Student: The target is a bacterial cupin type-2 domain-containing protein: MNLKDYGKDPLTINIEDATLQNENFRTTLWTGDFFQVTLMSIPVGGDIGLEIHKDTDQFLRLEQGKGKVQMGDSEDNLSYEKEVGADDVVIVPSGKYHNITNIGDEPMKVYSIYAPPHHPNDTVHETQEDAIEDEGHEL

The starting design is an 81-residue minibinder: SAEAAERDREDRIIFPNVVRRGRVYLRVALRRSGGDLEEVRAFLYKFYRRYRYFFRRNEELSERFEALYAALLRAAYEALQ

In silico complex, binder last:
């Protein structure tokens, strides 16, 4: 399918196919008023990036690869740790520091749902460098 | 053992990616800061914060990560002089 942000139109897709098709570090797939679906592809040895979302819960599901999940109440103590693989779900409550690292030998393919939306509509980061550039814009 | 495999993955795969990422953080910080050392340090601290916990059970890589961070800070300082 053509991967782009289809919000706020009705959409019916195979989410596994969309997630596996995505080659970008981050692509928004559907941004509405109440939740947002994004697709991610994390290279071997890469990670999503340590983050905290004070106003948004996040649901992530791996469709491919192997990840190490770390979460905690402070950036200095990420004591929650789990290894995850295809079909596993990671639920990140708002206010929890979190990261997922690709510890496998292939790209980690993930889709996530933010409730409410977190990223701007039509966000595309071809690489993690592009995402880091956007963070640098916030200086 | 499982612990030996984890340490091998950290050394051969994860740490090199962290090094590459640290260099990207430095480049972005210098490009975007407008010459403000405190903004550069703040952005590099974001890198530090994101990865310092990765190697907590691997003393050798933890020491190498601290050295990497120190080198990035020195490079930033030298670039802004």
């Amino acid at each position: 399918m053509n991967l782009k942000d289809y919000g706020k139109d009705p959409l019916t897709i195979n989410i596994e196919d969309a997630t596996l098709q995505n080659e970008n570090f981050r692509t928004t797939l559907w941004t509405g008023d109440f939740f947002q679906v994004t697709l991610m592809s994390i290279p071997v040895g890469g990670d999503i990036g340590l983050e905290i979302h004070k106003d948004t819960d996040q649901f992530l599901r791996l469709e491919q690869g192997k990840g190490k999940v770390q979460m905690g109440d402070s950036e200095d103590n990420l004591s929650y740790e789990k290894e995850v693989g295809a079909d596993d779900v990671v639920i990140v409550p708002s206010g929890k520091y979190h990261n997922i690292t690709n510890i496998g030998d292939e790209p980690m393919k993930v889709y996530s749902i933010y409730a409410p939306p977190h990223h701007p509509n039509d966000t595309v980061h071809e690489t993690q460098e592009d995402a880091i550039e956007d963070e640098g814009h916030e200086l | 053992s499982a612990e030996a495999a984890e340490r091998d993955r950290e050394d051969r795969i994860i740490f090199p990616n962290v090094v590459r990422r640290g260099r990207v953080y430095l480049r972005v910080a210098l490009r975007r800061s407008g010459g403000d050392l405190e903004e550069v340090r703040a952005f590099l601290y974001k890198f530090y914060r994101r990865y310092r916990y990765f190697f907590r059970r691997n003393e050798e890589l933890s020491e190498r990560f601290e050295a990497l961070y120190a080198a990035l800070l020195r490079a930033a300082y030298e670039a802004l002089q």

How does it sit?

Tutor: All the structures here are computer models, and every effect on binding is predicted from them rather than measured. The binder's first helix runs from the target's Lys68 and Ile103, past the loop at Val44, to a target helix bearing Glu129, Ile132 and Glu133. Its second helix meets that same target helix, along with the target's Asp47, Leu50, Glu75, Asp76 and Thr101.

Student: Call the best design so far the parent. In the first round, is I14S tolerated without loss of affinity?

Tutor: No, predicted affinity falls sharply. Ile14, on the binder's first helix, only grazes the target's Gly45 and Ile103, yet with serine the binder cannot be placed reliably. Such light contact hardly explains the loss, though a small polar residue may leave a sheltered space unfilled.

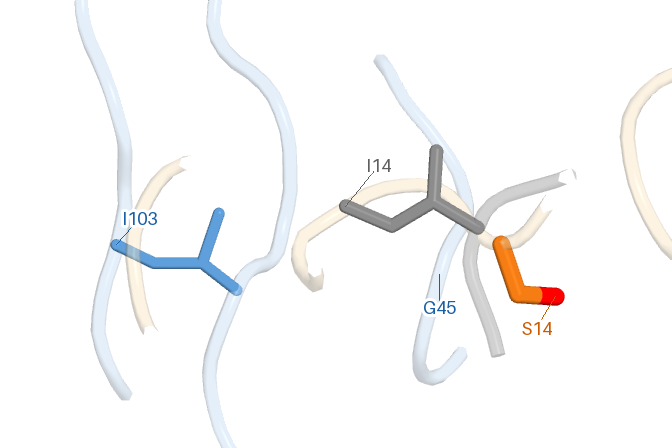
I14S is overlaid on the parent's pose, with the old side chain gray, the new one orange, and target residues Gly45 and Ile103 blue. Only one of the repeated predictions is pictured each time, with dashes for its possible hydrogen bonds; the discussion ignores those that don't recur across predictions.

Student: How should Y51R rank against the parent?

Tutor: Far below it in predicted binding. Tyr51, on the binder's second helix, lies against the target's Asp47 and hydrogen-bonds to it. Arginine yields no dependable pose, which suggests that opposite charge cannot replace the ring's fit.

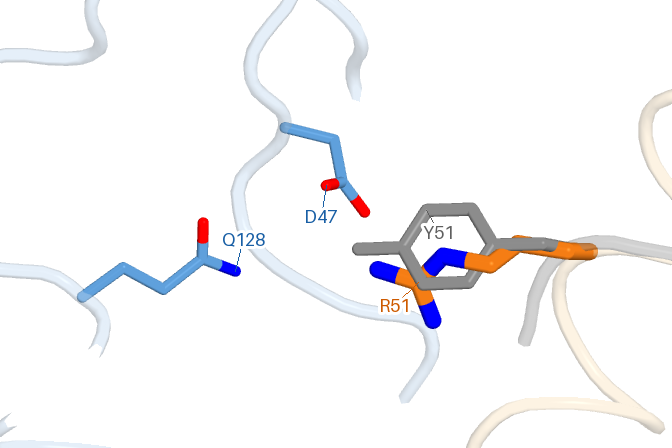
Y51R is overlaid on the parent's pose beside target Asp47 and Gln128.

Student: Is Y51F likely to reinforce the interaction?

Tutor: No, it is predicted to undermine it. Phenylalanine keeps the ring but lacks the hydroxyl that bonds to the target's Asp47. That bond probably matters, although the variant's placement is too uncertain to confirm this.

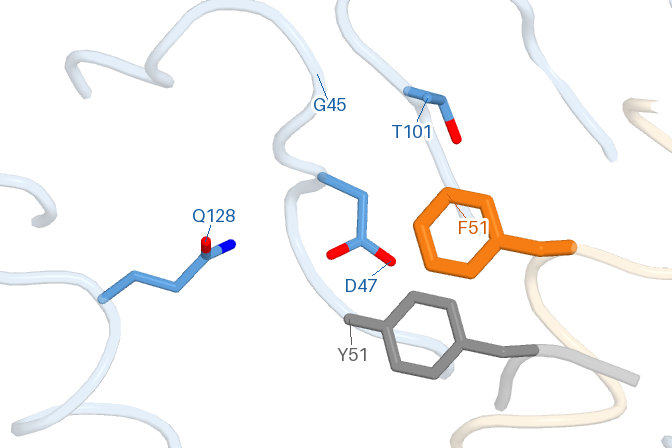
Y51F is shown with target Gly45, Asp47, Thr101 and Gln128.

Student: Can the binder take E6R without losing affinity?

Tutor: No, it is expected to lose some. Glu6, early in the binder's first helix, forms a salt bridge with the target's Lys68. No trustworthy pose emerges for arginine, which would presumably turn that attraction into repulsion.

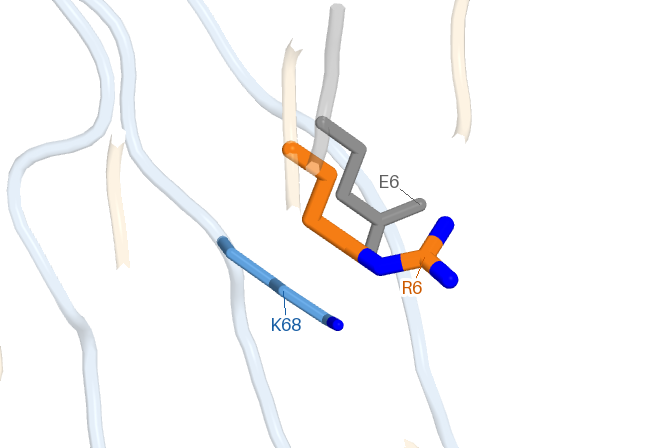
E6R is shown with target Lys68.

Student: Where does F54K rank?

Tutor: Far above the parent in predicted binding, so it is carried forward. On the binder's second helix, Phe54 rests against the target's Thr101. Lysine hydrogen-bonds to that threonine and adds a salt bridge to the target's Asp47, so this polar spot appears to suit an amine better than a hydrophobic ring. Nearby, the binder's Tyr53 moves from target Asp76 to Leu50 and Gln70, while the binder's Arg21 gives up its bridge to Asp47 and its packing against Gln128.

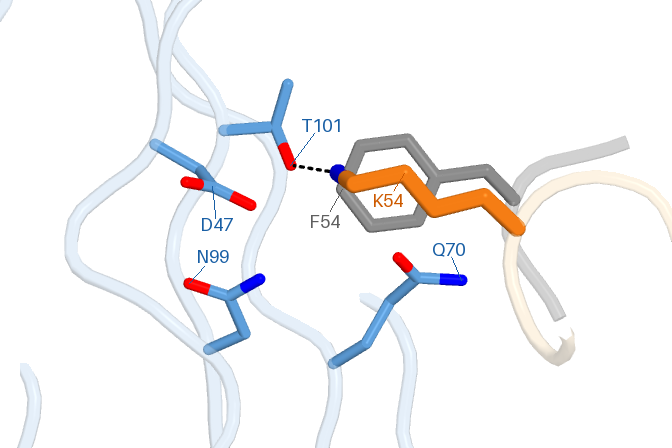
F54K is shown with target Asp47, Gln70, Asn99 and Thr101.

Student: Is N17L likely to strengthen the interaction?

Tutor: No, the computed interaction is much weaker. Asn17, on the binder's first helix, sits against Gly45 in a target loop, and leucine leaves the binder without a settled position. Exposed backbone around a glycine may favor a compact polar neighbor over a branched hydrocarbon.

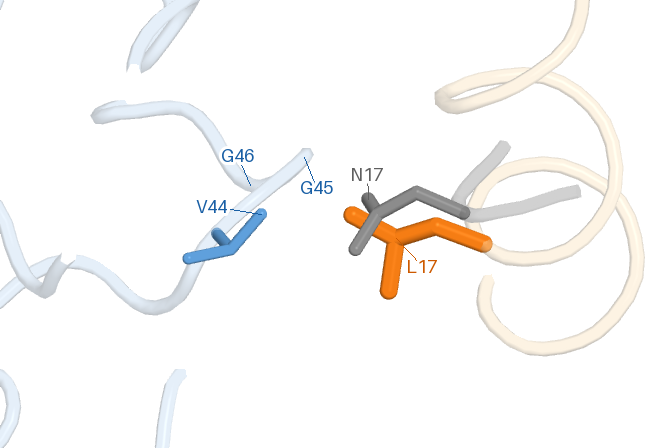
N17L is shown with target Val44, Gly45 and Gly46.

Student: Is Y25N tolerated?

Tutor: No, a large loss of affinity is predicted. Tyr25, on the binder's first helix, covers Ile132 on the target helix. The variant has no reliable pose, and asparagine is probably too short and polar to cover that hydrophobic side chain.

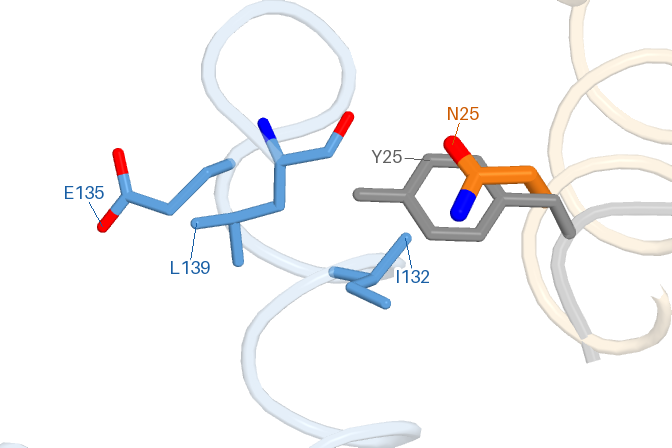
Y25N is shown with target Ile132, Glu135 and Leu139.

Student: How does Y51K compare with the parent?

Tutor: It ranks far lower in modelled binding. The binder's Tyr51 still packs against and hydrogen-bonds to target Asp47 in this parent, whereas the lysine variant cannot be placed with confidence. As with arginine, a flexible positive chain seems a poor substitute for the ring.

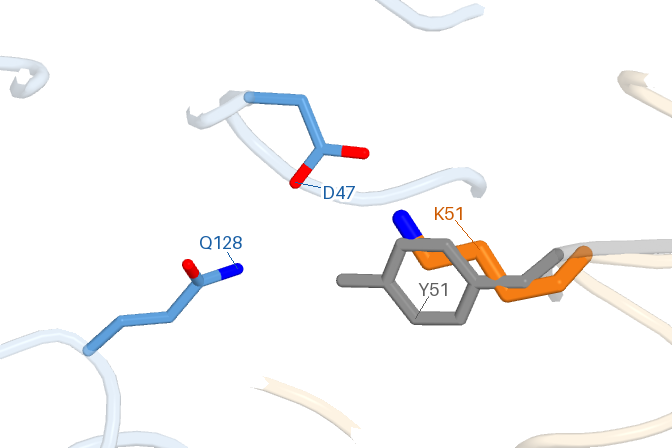
Y51K is overlaid on the parent's pose beside target Asp47 and Gln128.

Student: Would R32H reinforce the interaction?

Tutor: Yes, it is predicted to, and this variant becomes the parent. Arg32, on the binder's first helix, bridges to target Glu133, touches Gly136 and hydrogen-bonds to His137. Histidine hydrogen-bonds to Glu133 and nestles against all of these plus Leu139. A compact ring may fit the end of the target helix better. The binder's Lys46 also gains a salt bridge to target Glu135, which could contribute.

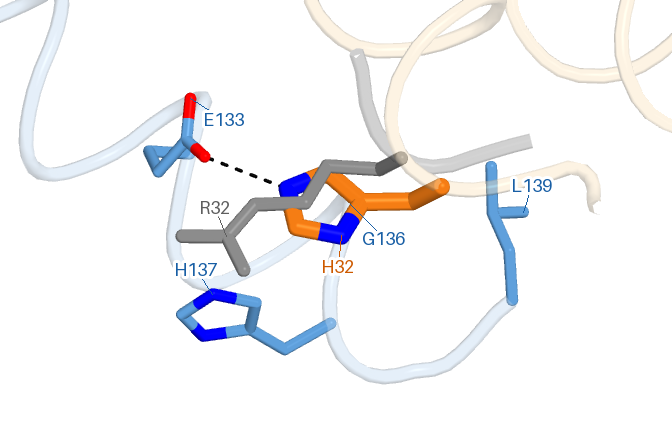
R32H is shown with target Glu133, Gly136, His137 and Leu139.

Student: Does affinity survive R57K?

Tutor: Yes, predicted affinity is about unchanged, so the parent stays. Arg57, in a binder loop, bridges to target Glu81 but also lies near the positive Lys68. Lysine only brushes Glu81, so losing an attraction may be offset by losing a repulsion.

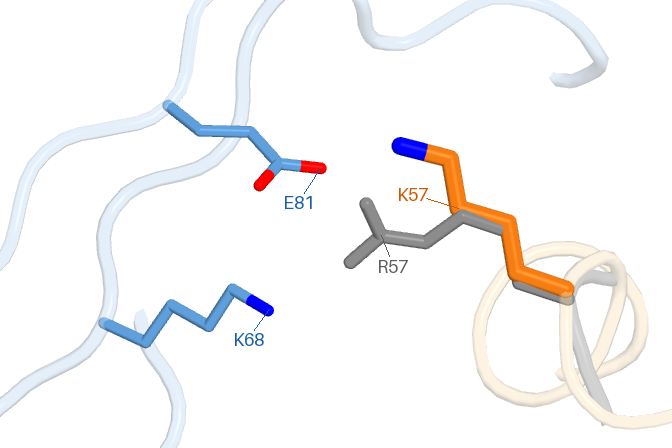
R57K is shown with target Lys68 and Glu81.

Student: How should R64Q be ranked?

Tutor: Below the parent in predicted binding. Position 64 is on the binder's third helix, where neither residue keeps a steady hold on the target. Elsewhere, the binder's Glu10 replaces Glu6 as partner to target Lys68, its Arg9 leaves Ile103, and its Arg7 pairs with Glu81 while nearing Lys68. These shifts don't clearly explain the loss.

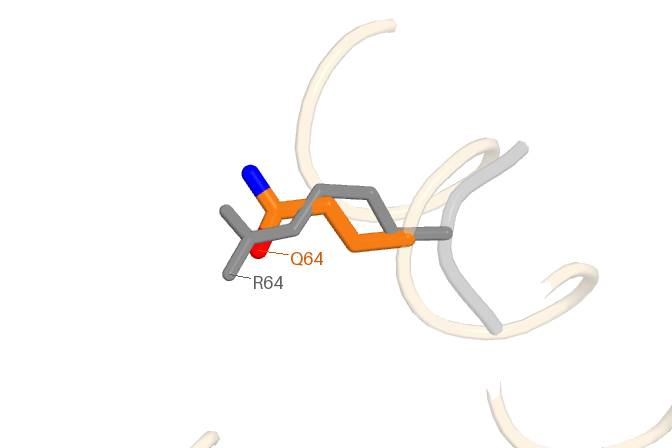
R64Q is shown with no target residue close enough to draw.

Student: Is Y51L likely to strengthen binding?

Tutor: No, binding is expected to be far weaker, and no convincing pose emerges. In this parent the binder's Tyr51 only skims target Asp47 and Gln128, so its contacts don't account for so large a drop. Still, hydrophobic bulk alone appears insufficient here.

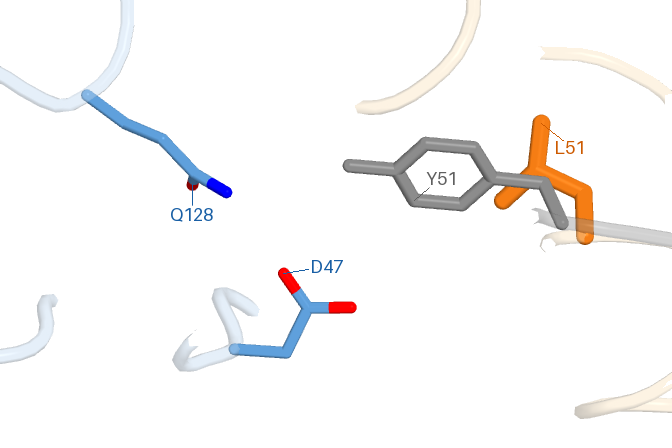
Y51L is overlaid on the parent's pose beside target Asp47 and Gln128.

Student: Is K46R tolerated without loss of affinity?

Tutor: Yes, computed affinity is about the same, and the parent is kept. Either residue reaches from the binder's second helix to form a salt bridge with target Glu135, so the two positive groups seem interchangeable.

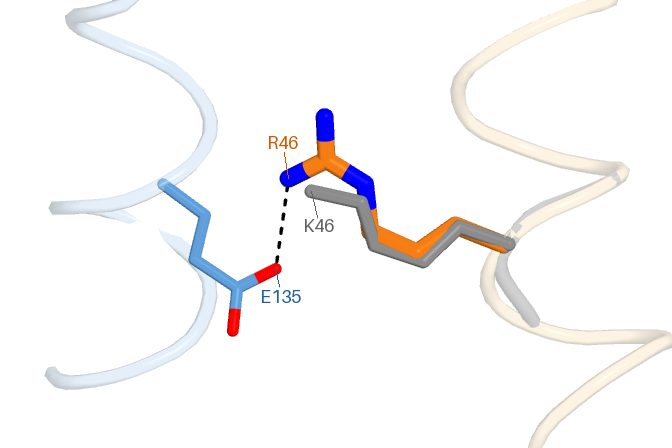
K46R is shown with target Glu135.

Student: Where does R50A stand against the parent?

Tutor: Level in predicted binding, so it is not adopted. Arg50, on the binder's second helix, bridges to target Glu51 and Glu135, lies against Leu50 and hydrogen-bonds to its backbone. Alanine keeps only a faint touch on that leucine. The binder's Tyr51 regains its hydrogen bond to Asp47, which may compensate, and exposed salt bridges often add little because water competes for the charges.

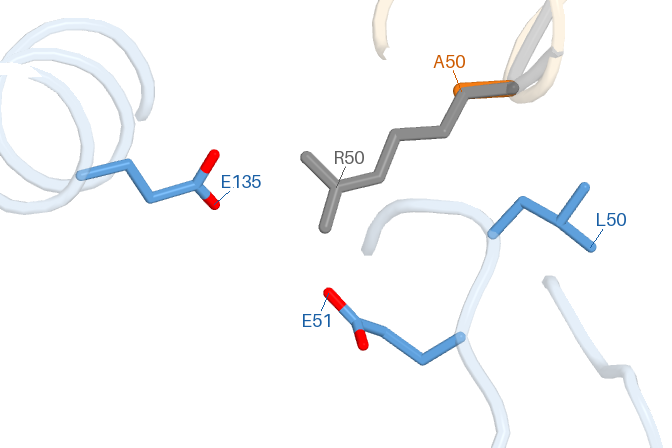
R50A is shown with target Leu50, Glu51 and Glu135.

Student: Would R52N reinforce the interaction?

Tutor: No, the prediction leaves it much as it is, and the parent stands. Arg52, on the binder's second helix, bridges to Asp76 in a target loop, which asparagine scarcely reaches. That bridge apparently contributes little.

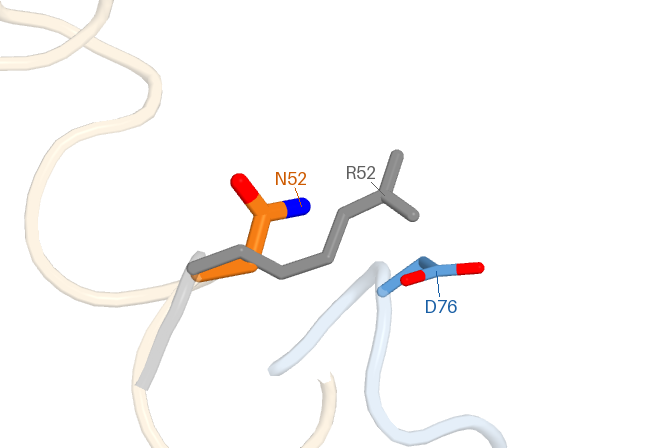
R52N is shown with target Asp76.

Student: Can the binder take R31N without losing affinity?

Tutor: No, predicted affinity drops. Arg31, on the binder's first helix, bridges to target Glu133, while the shorter, neutral asparagine makes no lasting contact. This bridge probably does matter, though the helix's other end shifts too: the binder's Glu10 takes over target Lys68 and Ile103 from Glu6 and Arg9, and approaches the target's like-charged Glu83.

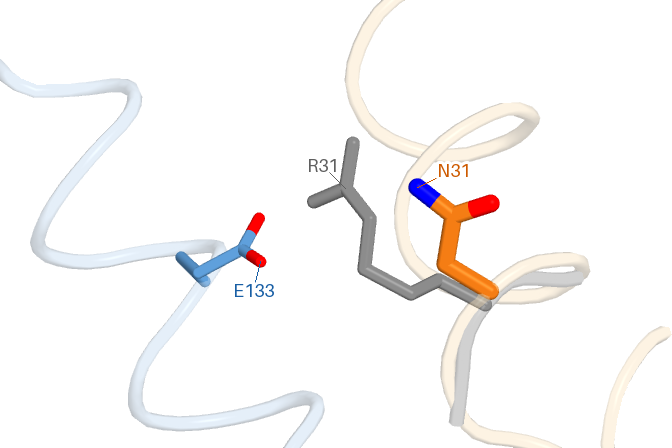
R31N is shown with target Glu133.

Student: How does R52K rank?

Tutor: Level with the parent in modelled binding, so nothing is carried forward. Lysine keeps the charge but loses the bridge to target Asp76, again suggesting that this pairing is dispensable.

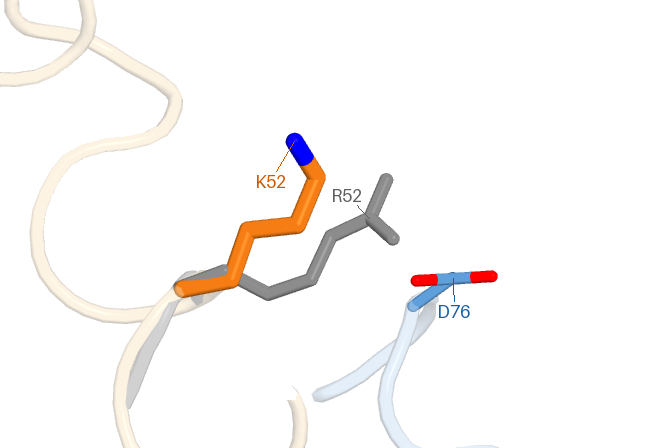
R52K is shown with target Asp76.

Student: Is R21L likely to reinforce the interaction?

Tutor: Yes, predicted binding improves, making this the new parent. Arg21, on the binder's first helix, by now makes only glancing contact with target Gln128 and Ile132. Leucine packs against Gln128, and the binder's Tyr51 settles onto Asp47, hydrogen-bonding to both it and Gln128. The shorter, uncharged side chain may help by letting that tyrosine seat itself.

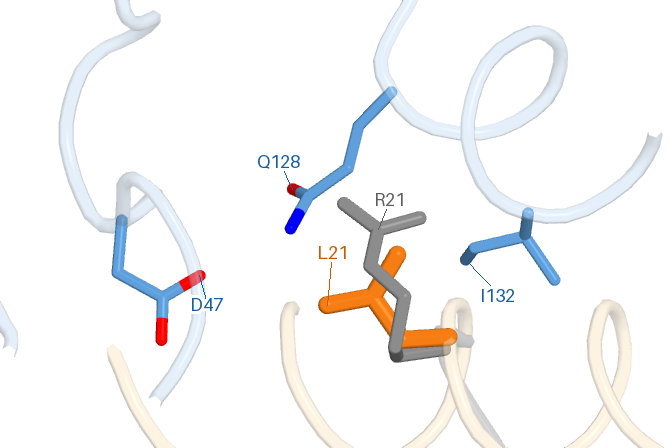
R21L is shown with target Asp47, Gln128 and Ile132.

Student: Is R57D tolerated?

Tutor: Yes, with expected affinity about unchanged, so the parent remains. The binder's loop loses its bridge to target Glu81, and aspartate finds no steady partner. Together with R57K, this suggests that the position contributes little overall.

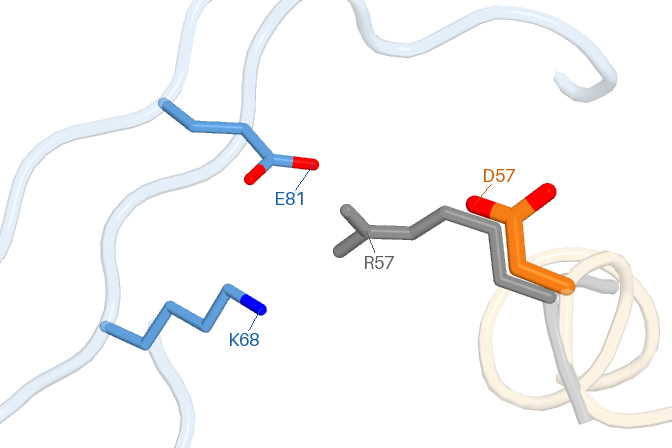
R57D is shown with target Lys68 and Glu81.

Student: Which design ranks best across the rounds?

Tutor: The one carrying the substitutions F54K, R32H and R21L, which is predicted to bind far better than the start and has a confidently modelled interface: SAEAAERDREDRIIFPNVVRLGRVYLRVALRHSGGDLEEVRAFLYKFYRRYRYKFRRNEELSERFEALYAALLRAAYEALQ

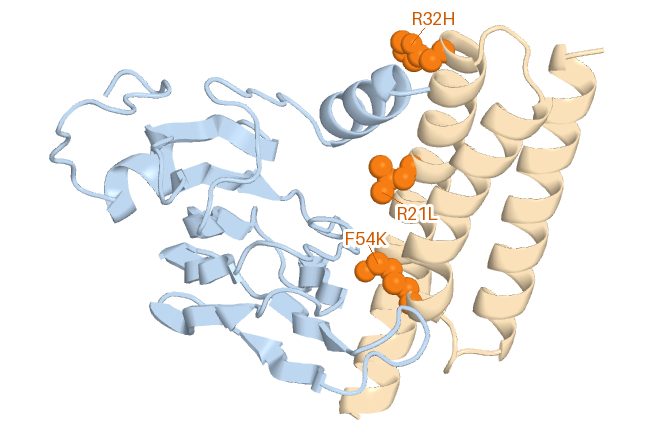
The final complex is shown with the target pale blue, the binder pale orange, and side chains that differ from the start as orange spheres.

Student: So what does this target want from a binder?

Tutor: Around the target's Asp47, Thr101 and Gln128, the predictions favor well-fitted polar groups: lysine at binder position 54 and tyrosine at 51, with leucine alongside at 21. Along the target helix, they favor the binder's Tyr25 ring over Ile132, its positive Arg31 facing Glu133, and its compact His32 at the helix end. Earlier in the binder's first helix, they prefer acidic Glu6 opposite target Lys68, hydrophobic Ile14, and small, polar Asn17.

They argue against replacing Tyr51, even with phenylalanine, reversing the charge at 6, putting leucine at 17, or putting small polar residues at 14, 25 or 31. They also prefer arginine to glutamine at 64, for unclear reasons. Binder positions 46, 50, 52 and 57 accept the substitutions tried, often despite losing a salt bridge, so a bridge in a model need not be one that predicted binding depends on.